Interviewer: The target is a cell division inhibitor from Bacillaceae: MDHLVFTYRTHIHAPIETVWNFFSTADNLAKITTFPKVTILTNPSTTKGNTILMKLNFFFLSAHWASVIEDVEAPHFFIDKGEKIPFPFKEWHHKHRFYSLGSQTVMEDIVTFKAWVPSYISKPILTNMFKEREEAIRKEFNNGNSKCKGAT

The starting minibinder is: NAEELKEKVKSVKMLLKIQAVFLKRAGGDKKRKKKILKIMRALIKIKKELKKQIRELEGEDGVPDD

The predicted pose of the binder on its target:
Amino acid sequence: MDHLVFTYRTHIHAPIETVWNFFSTADNLAKITTFPKVTILTNPSTTKGNTILMKLNFFFLSAHWASVIEDVEAPHFFIDKGEKIPFPFKEWHHKHRFYSLGSQTVMEDIVTFKAWVPSYISKPILTNMFKEREEAIRKEFNNGNSKCKGAT
Amino acid sequence: NAEELKEKVKSVKMLLKIQAVFLKRAGGDKKRKKKILKIMRALIKIKKELKKQIRELEGEDGVPDD
Repeated sequence: MDHLVFTYRTHIHAPIETVWNFFSTADNLAKITTFPKVTILTNPSTTKGNTILMKLNFFFLSAHWASVIEDVEAPHFFIDKGEKIPFPFKEWHHKHRFYSLGSQTVMEDIVTFKAWVPSYISKPILTNMFKEREEAIRKEFNNGNSKCKGAT
Repeated sequence: NAEELKEKVKSVKMLLKIQAVFLKRAGGDKKRKKKILKIMRALIKIKKELKKQIRELEGEDGVPDD
């Protein structure tokens, strides 16, 4: 068995429908990602068969990430598969799973991957990436939907 | 091939930039900083090995040409 599995759980204080709506477009996660800056170059919709091409901007350097949405079952999961992915990852299959737990939503990221580097390097890289992502998501749901911001 | 290896070097440089940002964001968390530095050292080693392989491939083609 050549594939590695990485799992990360994020507890989000919001109903599943609210969380699902946030992830129904790649634009929302891209917007809250502060570094690298993510620009979605294609249709951002989380719909089966859609290929999402992203440009990752590191000031003077850039890279591309392309994923196809393989499957969607709202509001419970969607799956993307990497078509163009940067080193150190060779293969990327990412299930985004959501379920209710009391008044919260649990978001589970299940990544089945291959890497050009050993797991003692690749898994900590993923941990750091998903921890930064978790912090950004939690900040968004703690601060971002202040009632009556209603700025018009 | 050498072109693929050069692309991997670019990706390692970008990963090092990401880790540098995470290192700054870790603040006073010494345990997290230690983990990030370990990853960065591993990435630097990988970059050096990739650059060595590139030199070997280009030197292997290296019939001197005036």

Every structure and outcome here is computed, not measured.

The binder's Arg25 hydrogen-bonds to target Thr34 and forms a salt bridge with target Glu132. With glutamate in its place, does the binder bind more or less avidly?

Designer: Less avidly, the prediction suggests. No reliable pose emerges. Losing those contacts with nothing to compensate probably unsettles this design.

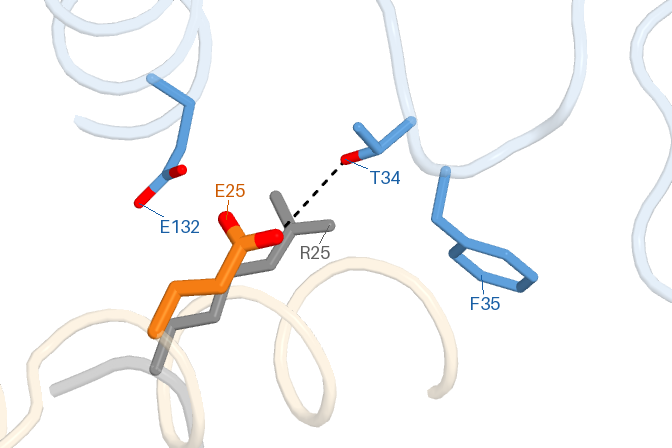
Glutamate (orange) in place of Arg25 (gray), with target Thr34, Phe35 and Glu132 in blue. Only one of the repeated predictions is pictured each time, with dashes for its possible hydrogen bonds; the text goes by what most predictions agree on, which may be fewer bonds.

Interviewer: The binder's Phe22 rests on target Asn128 and Glu132. Is a variant with tyrosine in place of Phe22 and valine in place of Arg25 predicted to bind better?

Designer: No, predicted comparable. The pose shifts: both new side chains meet target Phe35, while the tyrosine reaches target Phe58 and the valine target Phe59. That packing may offset the lost polar contacts.

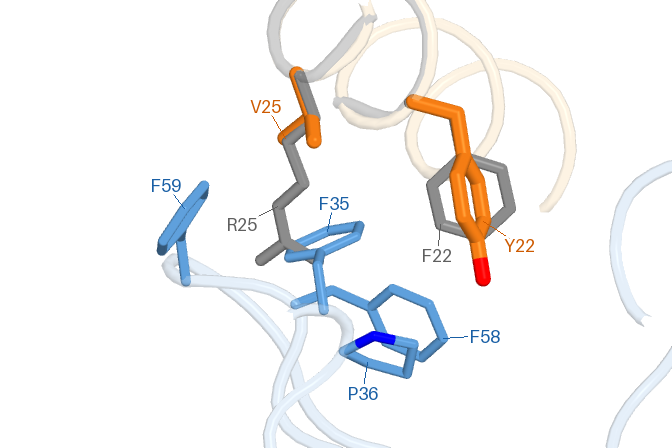
Tyrosine and valine in place of Phe22 and Arg25, near target Phe35, Phe58 and Phe59, with the old binder overlaid on the new pose.

Interviewer: The binder's Ile46 touches target Phe87 and Val117. Would valine in its place hurt the grip?

Designer: No, predicted binding holds steady. The smaller valine keeps only target Phe87, which apparently suffices.

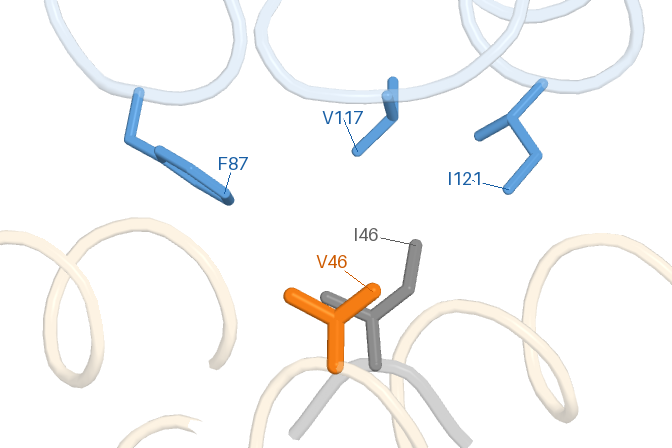
Valine in place of Ile46, near target Phe87, Val117 and Ile121.

Interviewer: The binder's Ser11 touches target Phe87, while its Arg32 engages target Asn128, Lys131 and Glu132. How do valine in place of Ser11 and glutamate in place of Arg32 alter the interaction?

Designer: The predicted interaction is greatly diminished, with no dependable pose. Turning a salt bridge with target Glu132 into repulsion is a plausible cause, though the valine may contribute.

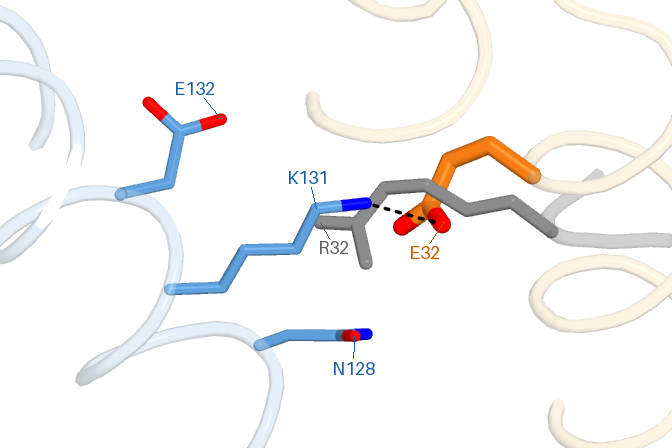
Glutamate in place of Arg32, near target Asn128, Lys131 and Glu132.

Interviewer: I'm curious whether phenylalanine in place of Leu15, which lies against target Pro88, leaves the target bound more firmly.

Designer: No, about as firmly in the model. The ring touches target Pro86, Pro88, Phe89 and Ile125, but the binder's Arg32 loses its hydrogen bond to target Asn128. Gains and losses may cancel.

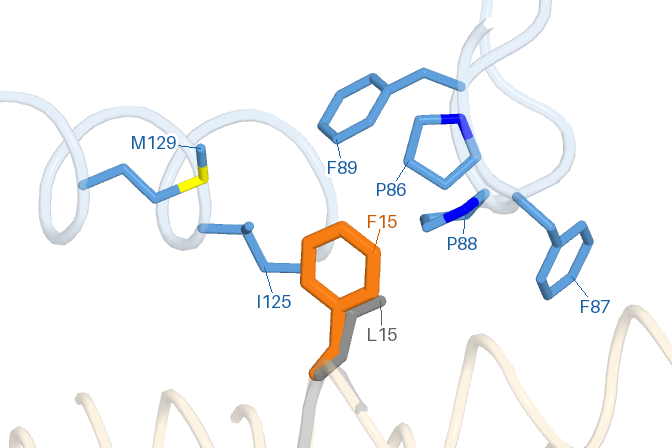
Phenylalanine in place of Leu15, near target Pro86, Pro88, Phe89 and Ile125.

Interviewer: The binder's Ile18 contacts target Phe58. With leucine in place of Ile18 and lysine in place of Leu15, is binding more or less avid?

Designer: Far less avid, by prediction, and the pose is uncertain. A charge beside target Pro88 probably suits that nonpolar patch poorly, but neither mutation is isolated.

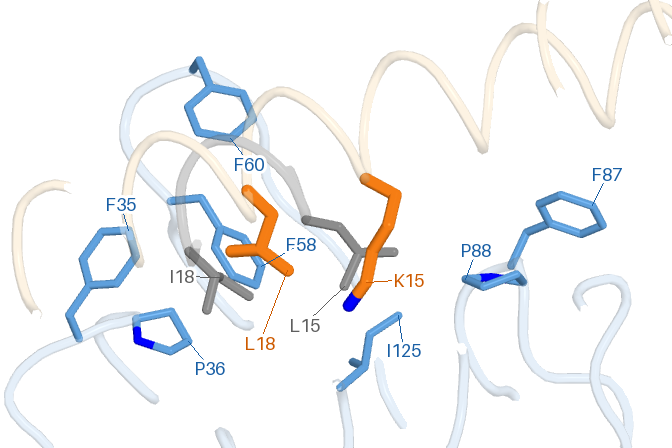
Lysine and leucine in place of Leu15 and Ile18, near target Phe35, Phe58 and Pro88.

Interviewer: Both binder arginines, 25 and 32, pair with target Glu132. Is a variant with tyrosine in place of Arg25 and aspartate in place of Arg32 the better binder?

Designer: No, predicted far worse, without a trustworthy pose. Neither replacement can form those salt bridges, and aspartate may repel the target's glutamate.

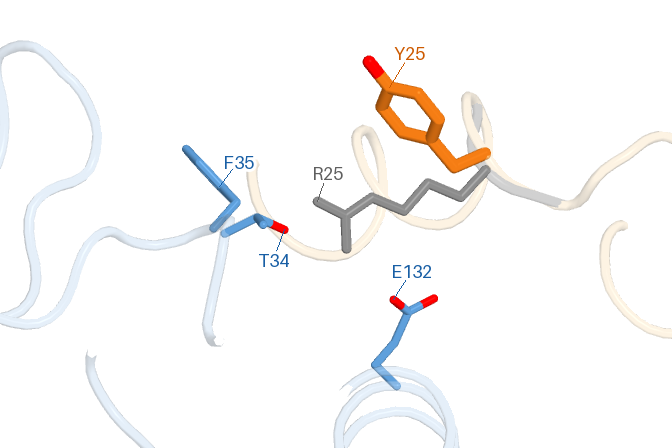
Tyrosine in place of Arg25, overlaid on the earlier pose, near target Thr34, Phe35 and Glu132.

Interviewer: Would tyrosine in place of Arg25 alone, beside target Thr34 and Glu132, hurt the grip?

Designer: Yes, it is expected to weaken binding, and the pose is again unclear. The drop is smaller, suggesting that the aspartate added harm. The starting sequence remains the best design so far.

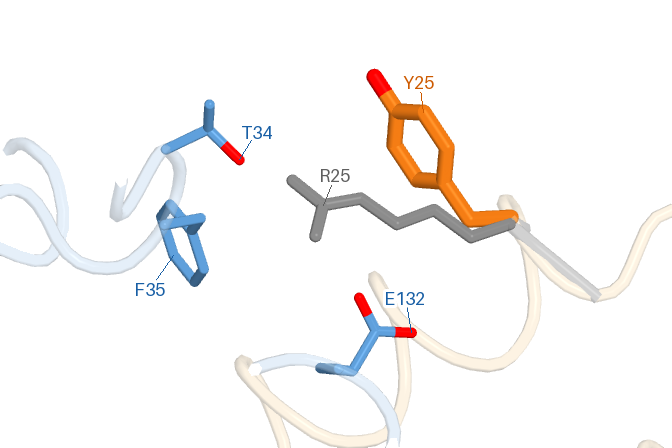
Tyrosine alone in place of Arg25, overlaid on the earlier pose, near target Thr34, Phe35 and Glu132.

Interviewer: The binder's Lys17 leans on target Phe58 and Leu61. How does isoleucine in its place alter the interaction?

Designer: The modelled interaction is enhanced, and this mutation carries forward. Isoleucine meets target Phe35 and Phe59, whose rings probably prefer a hydrocarbon to a charged neighbour. The binder's Ile18 also gains target Phe35, and its Gln19 takes over from Arg32 in hydrogen-bonding to target Asn128.

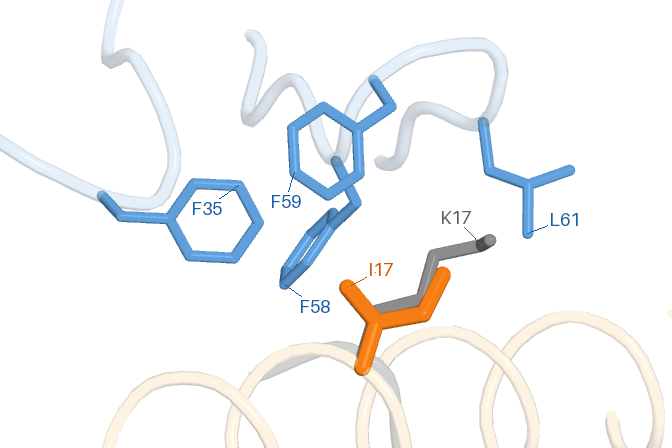
Isoleucine in place of Lys17, near target Phe35, Phe58, Phe59 and Leu61.

Interviewer: The binder's Asp29 sits in a loop without lasting target contact. Does histidine in its place hold the target more firmly than the best design so far?

Designer: No, just as firmly, as computed. Histidine finds no stable partner either, which likely explains it.

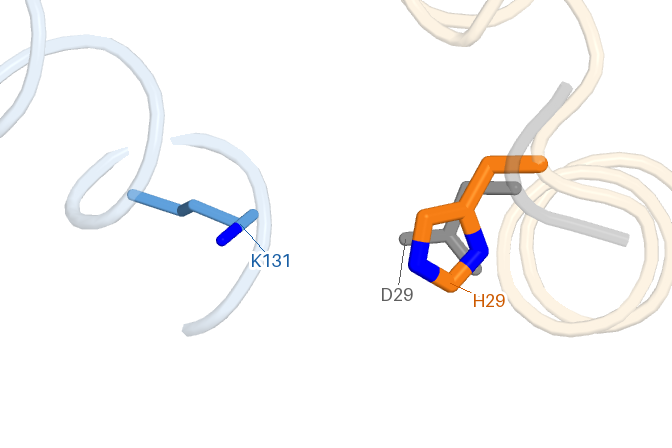
Histidine in place of Asp29, with target Lys131.

Interviewer: The binder's Met14 lies across target Phe58, Leu61, Ser62 and Ala63. With tryptophan in its place, is binding more or less avid?

Designer: Much less avid, the model suggests. Tryptophan keeps only target Leu61, and the binder's Ile17 and Ile18 lose target Phe35. The rigid ring seems too bulky where flexible methionine fits against the strands.

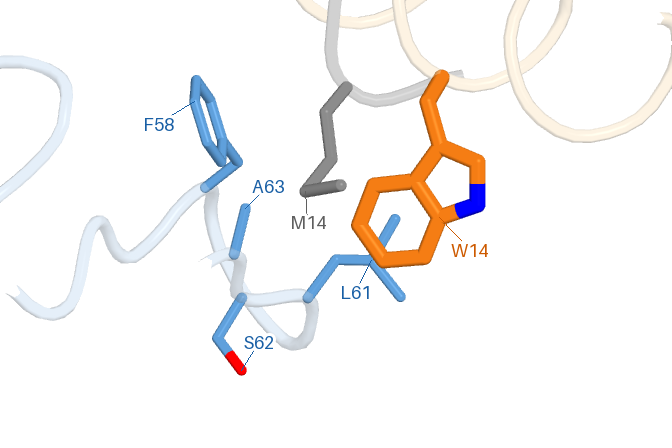
Tryptophan in place of Met14, near target Phe58, Leu61, Ser62 and Ala63.

Interviewer: The binder's Ile18 now touches target Phe35, Pro36 and Phe58, and its Ile46 touches target Val117. Is a variant with glutamine in place of Ile18 and valine in place of Ile46 predicted to bind better?

Designer: Yes, predicted far better, and both are kept. Glutamine lies against target Phe35 and Phe58 and hydrogen-bonds to the former's backbone, while valine touches target Phe87 and Val117. Valine alone changed little earlier, so glutamine probably matters more, perhaps by combining packing with a polar tip.

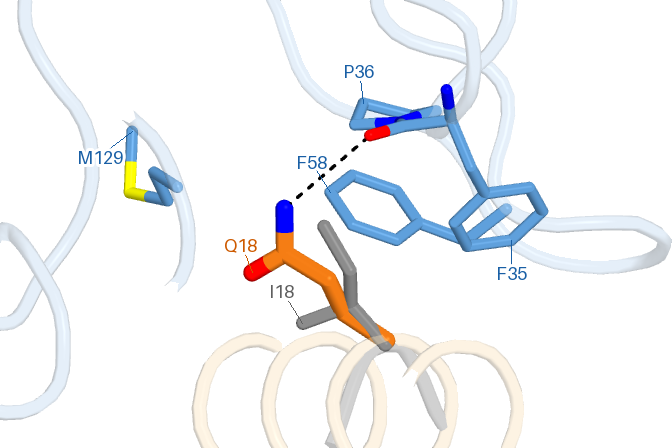
Glutamine in place of Ile18, near target Phe35, Pro36, Phe58 and Met129.

Interviewer: Would serines in place of Gln18 and Arg25, which hydrogen-bond to target Phe35 and Thr34 respectively, hurt the grip?

Designer: Yes, predicted binding weakens sharply. The binder's Ser18 retains only packing against target Phe35, and its Ser25 just grazes target Glu132. Serine is probably too short, though the two effects can't be separated.

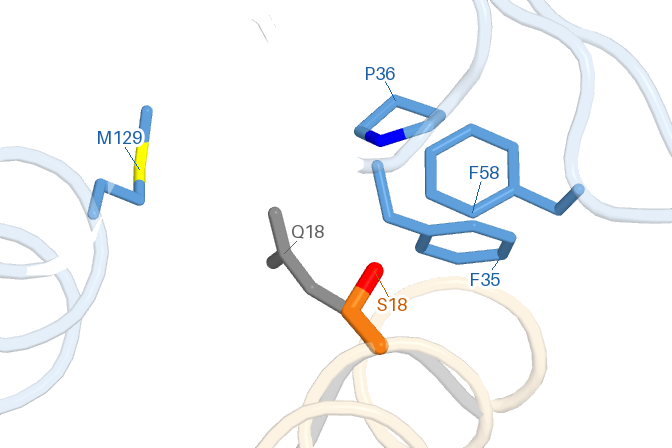
Serine in place of Gln18, near target Phe35, Pro36 and Phe58.

Interviewer: On the binder's second helix, Leu43 skims target Ile121 and Ile125, and Leu50 skims target Phe87. How do glutamate in place of Leu43 and methionine in place of Leu50 alter the interaction?

Designer: The computed interaction is greatly diminished. Methionine settles against target Phe87, while glutamate only brushes target Ile125. A charge beside that greasy helix may be the cost, but neither mutation is tested alone.

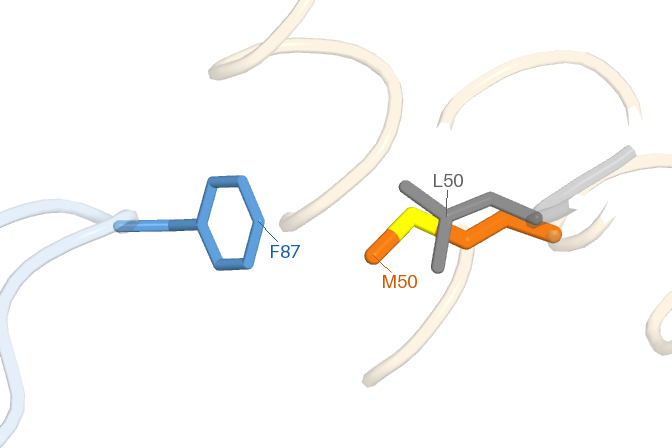
Methionine in place of Leu50, near target Phe87.

Interviewer: I'm curious whether leucine in place of Ile39, which touches target Pro124, leaves the target bound more firmly.

Designer: Yes, more firmly by prediction, making this the best design so far. Leucine spans target Ile121, Pro124 and Ile125, and the binder's Phe22 gains target Met129. Branching farther from the backbone probably fits this helix better.

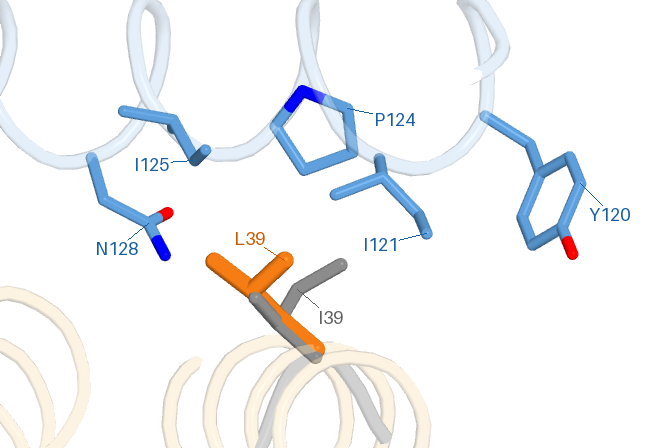
Leucine in place of Ile39, near target Ile121, Pro124 and Ile125.

Interviewer: The binder's Arg25 still engages target Thr34 and Glu132. With glutamate in its place in this design, is binding more or less avid?

Designer: Apparently neither; predicted binding looks unchanged. Glutamate sits near the like-charged target Glu132, and the binder's Gln18 loses its hydrogen bond. These contacts don't explain the tolerance; perhaps the improved interface now absorbs a mutation that hurt earlier.

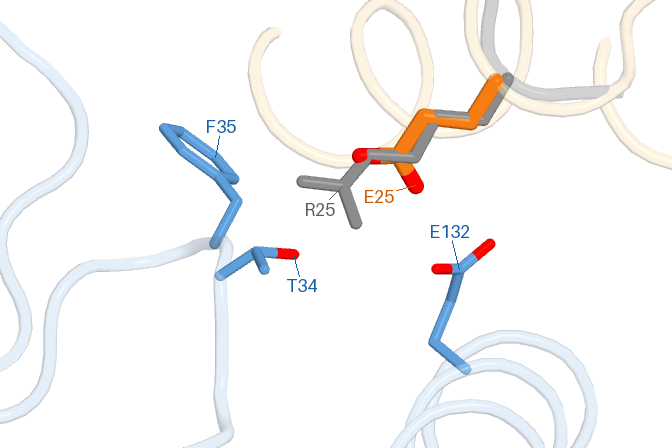
Glutamate in place of Arg25, near target Thr34, Phe35 and Glu132.

Interviewer: The binder's Lys8 and Val12 both touch target Phe87. Is a variant with arginine in place of Lys8 and threonine in place of Val12 predicted to bind better?

Designer: No, predicted comparable. Arginine adds target Trp116 while threonine nearly loses target Phe87, possibly an even trade.

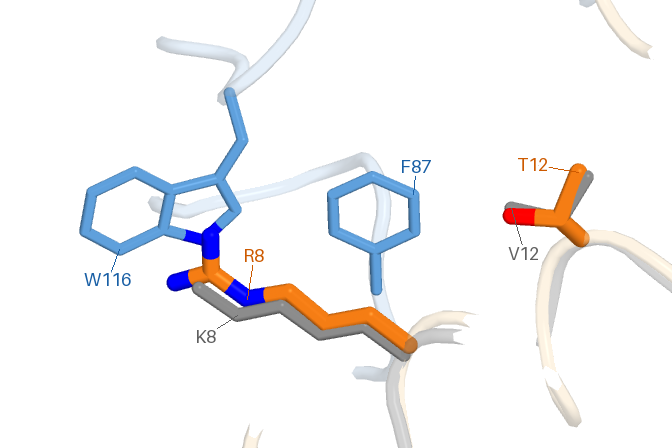
Arginine and threonine in place of Lys8 and Val12, near target Phe87 and Trp116.

Interviewer: The binder's Gln19 hydrogen-bonds to target Asn128, and its Phe22 touches target Asn128, Met129 and Glu132. Would asparagine in place of Gln19 and tyrosine in place of Phe22 hurt the grip?

Designer: No, modelled binding holds steady. Asparagine keeps the hydrogen bond, though tyrosine loses target Met129 and the binder's Gln18 loses its bond to the target backbone. These conservative mutations apparently preserve enough.

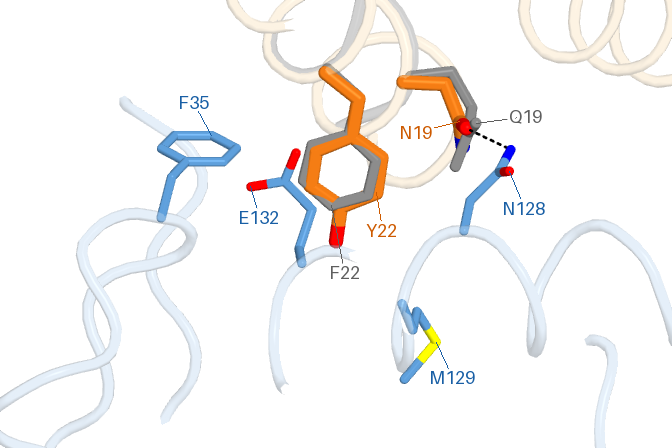
Asparagine and tyrosine in place of Gln19 and Phe22, near target Asn128, Met129 and Glu132.

Interviewer: Which design is best overall?

Designer: The one with isoleucine in place of Lys17, glutamine in place of Ile18, leucine in place of Ile39 and valine in place of Ile46. It is predicted to bind far better than the start, with a confidently modelled interface: NAEELKEKVKSVKMLLIQQAVFLKRAGGDKKRKKKILKLMRALIKVKKELKKQIRELEGEDGVPDD

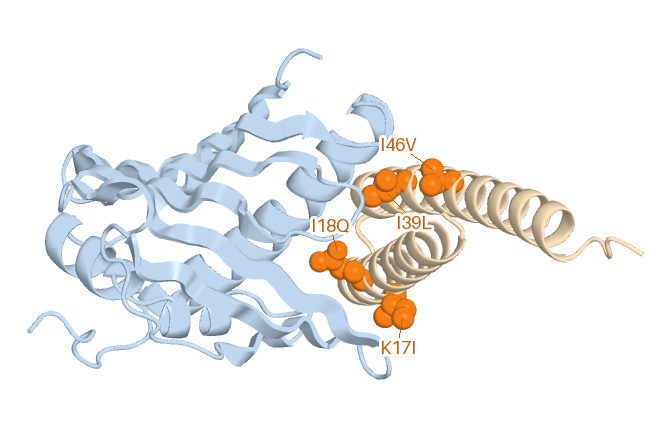
The final complex, with the target pale blue, the binder pale orange and side chains that differ from the start as orange spheres.

Interviewer: What does this target want from a binder?

Designer: The predictions favor well-fitted nonpolar packing with a few polar partners. On the binder's first helix, that means flexible methionine at 14 against the target's strands, with isoleucine at 17 and glutamine at 18 beside target Phe35. Position 15 accepts leucine or phenylalanine against target Pro88. On the second helix, they favor leucine at 39 against target Ile121, Pro124 and Ile125, valine or isoleucine at 46, and arginine at 32 facing the target's glutamates. Arginine at 25 helps the starting design but matters less later.

They argue against tryptophan at 14. Less certainly, because the mutations come in pairs, they also disfavor charges at 15 and 43, acids at 32, and shortening both 18 and 25 to serine.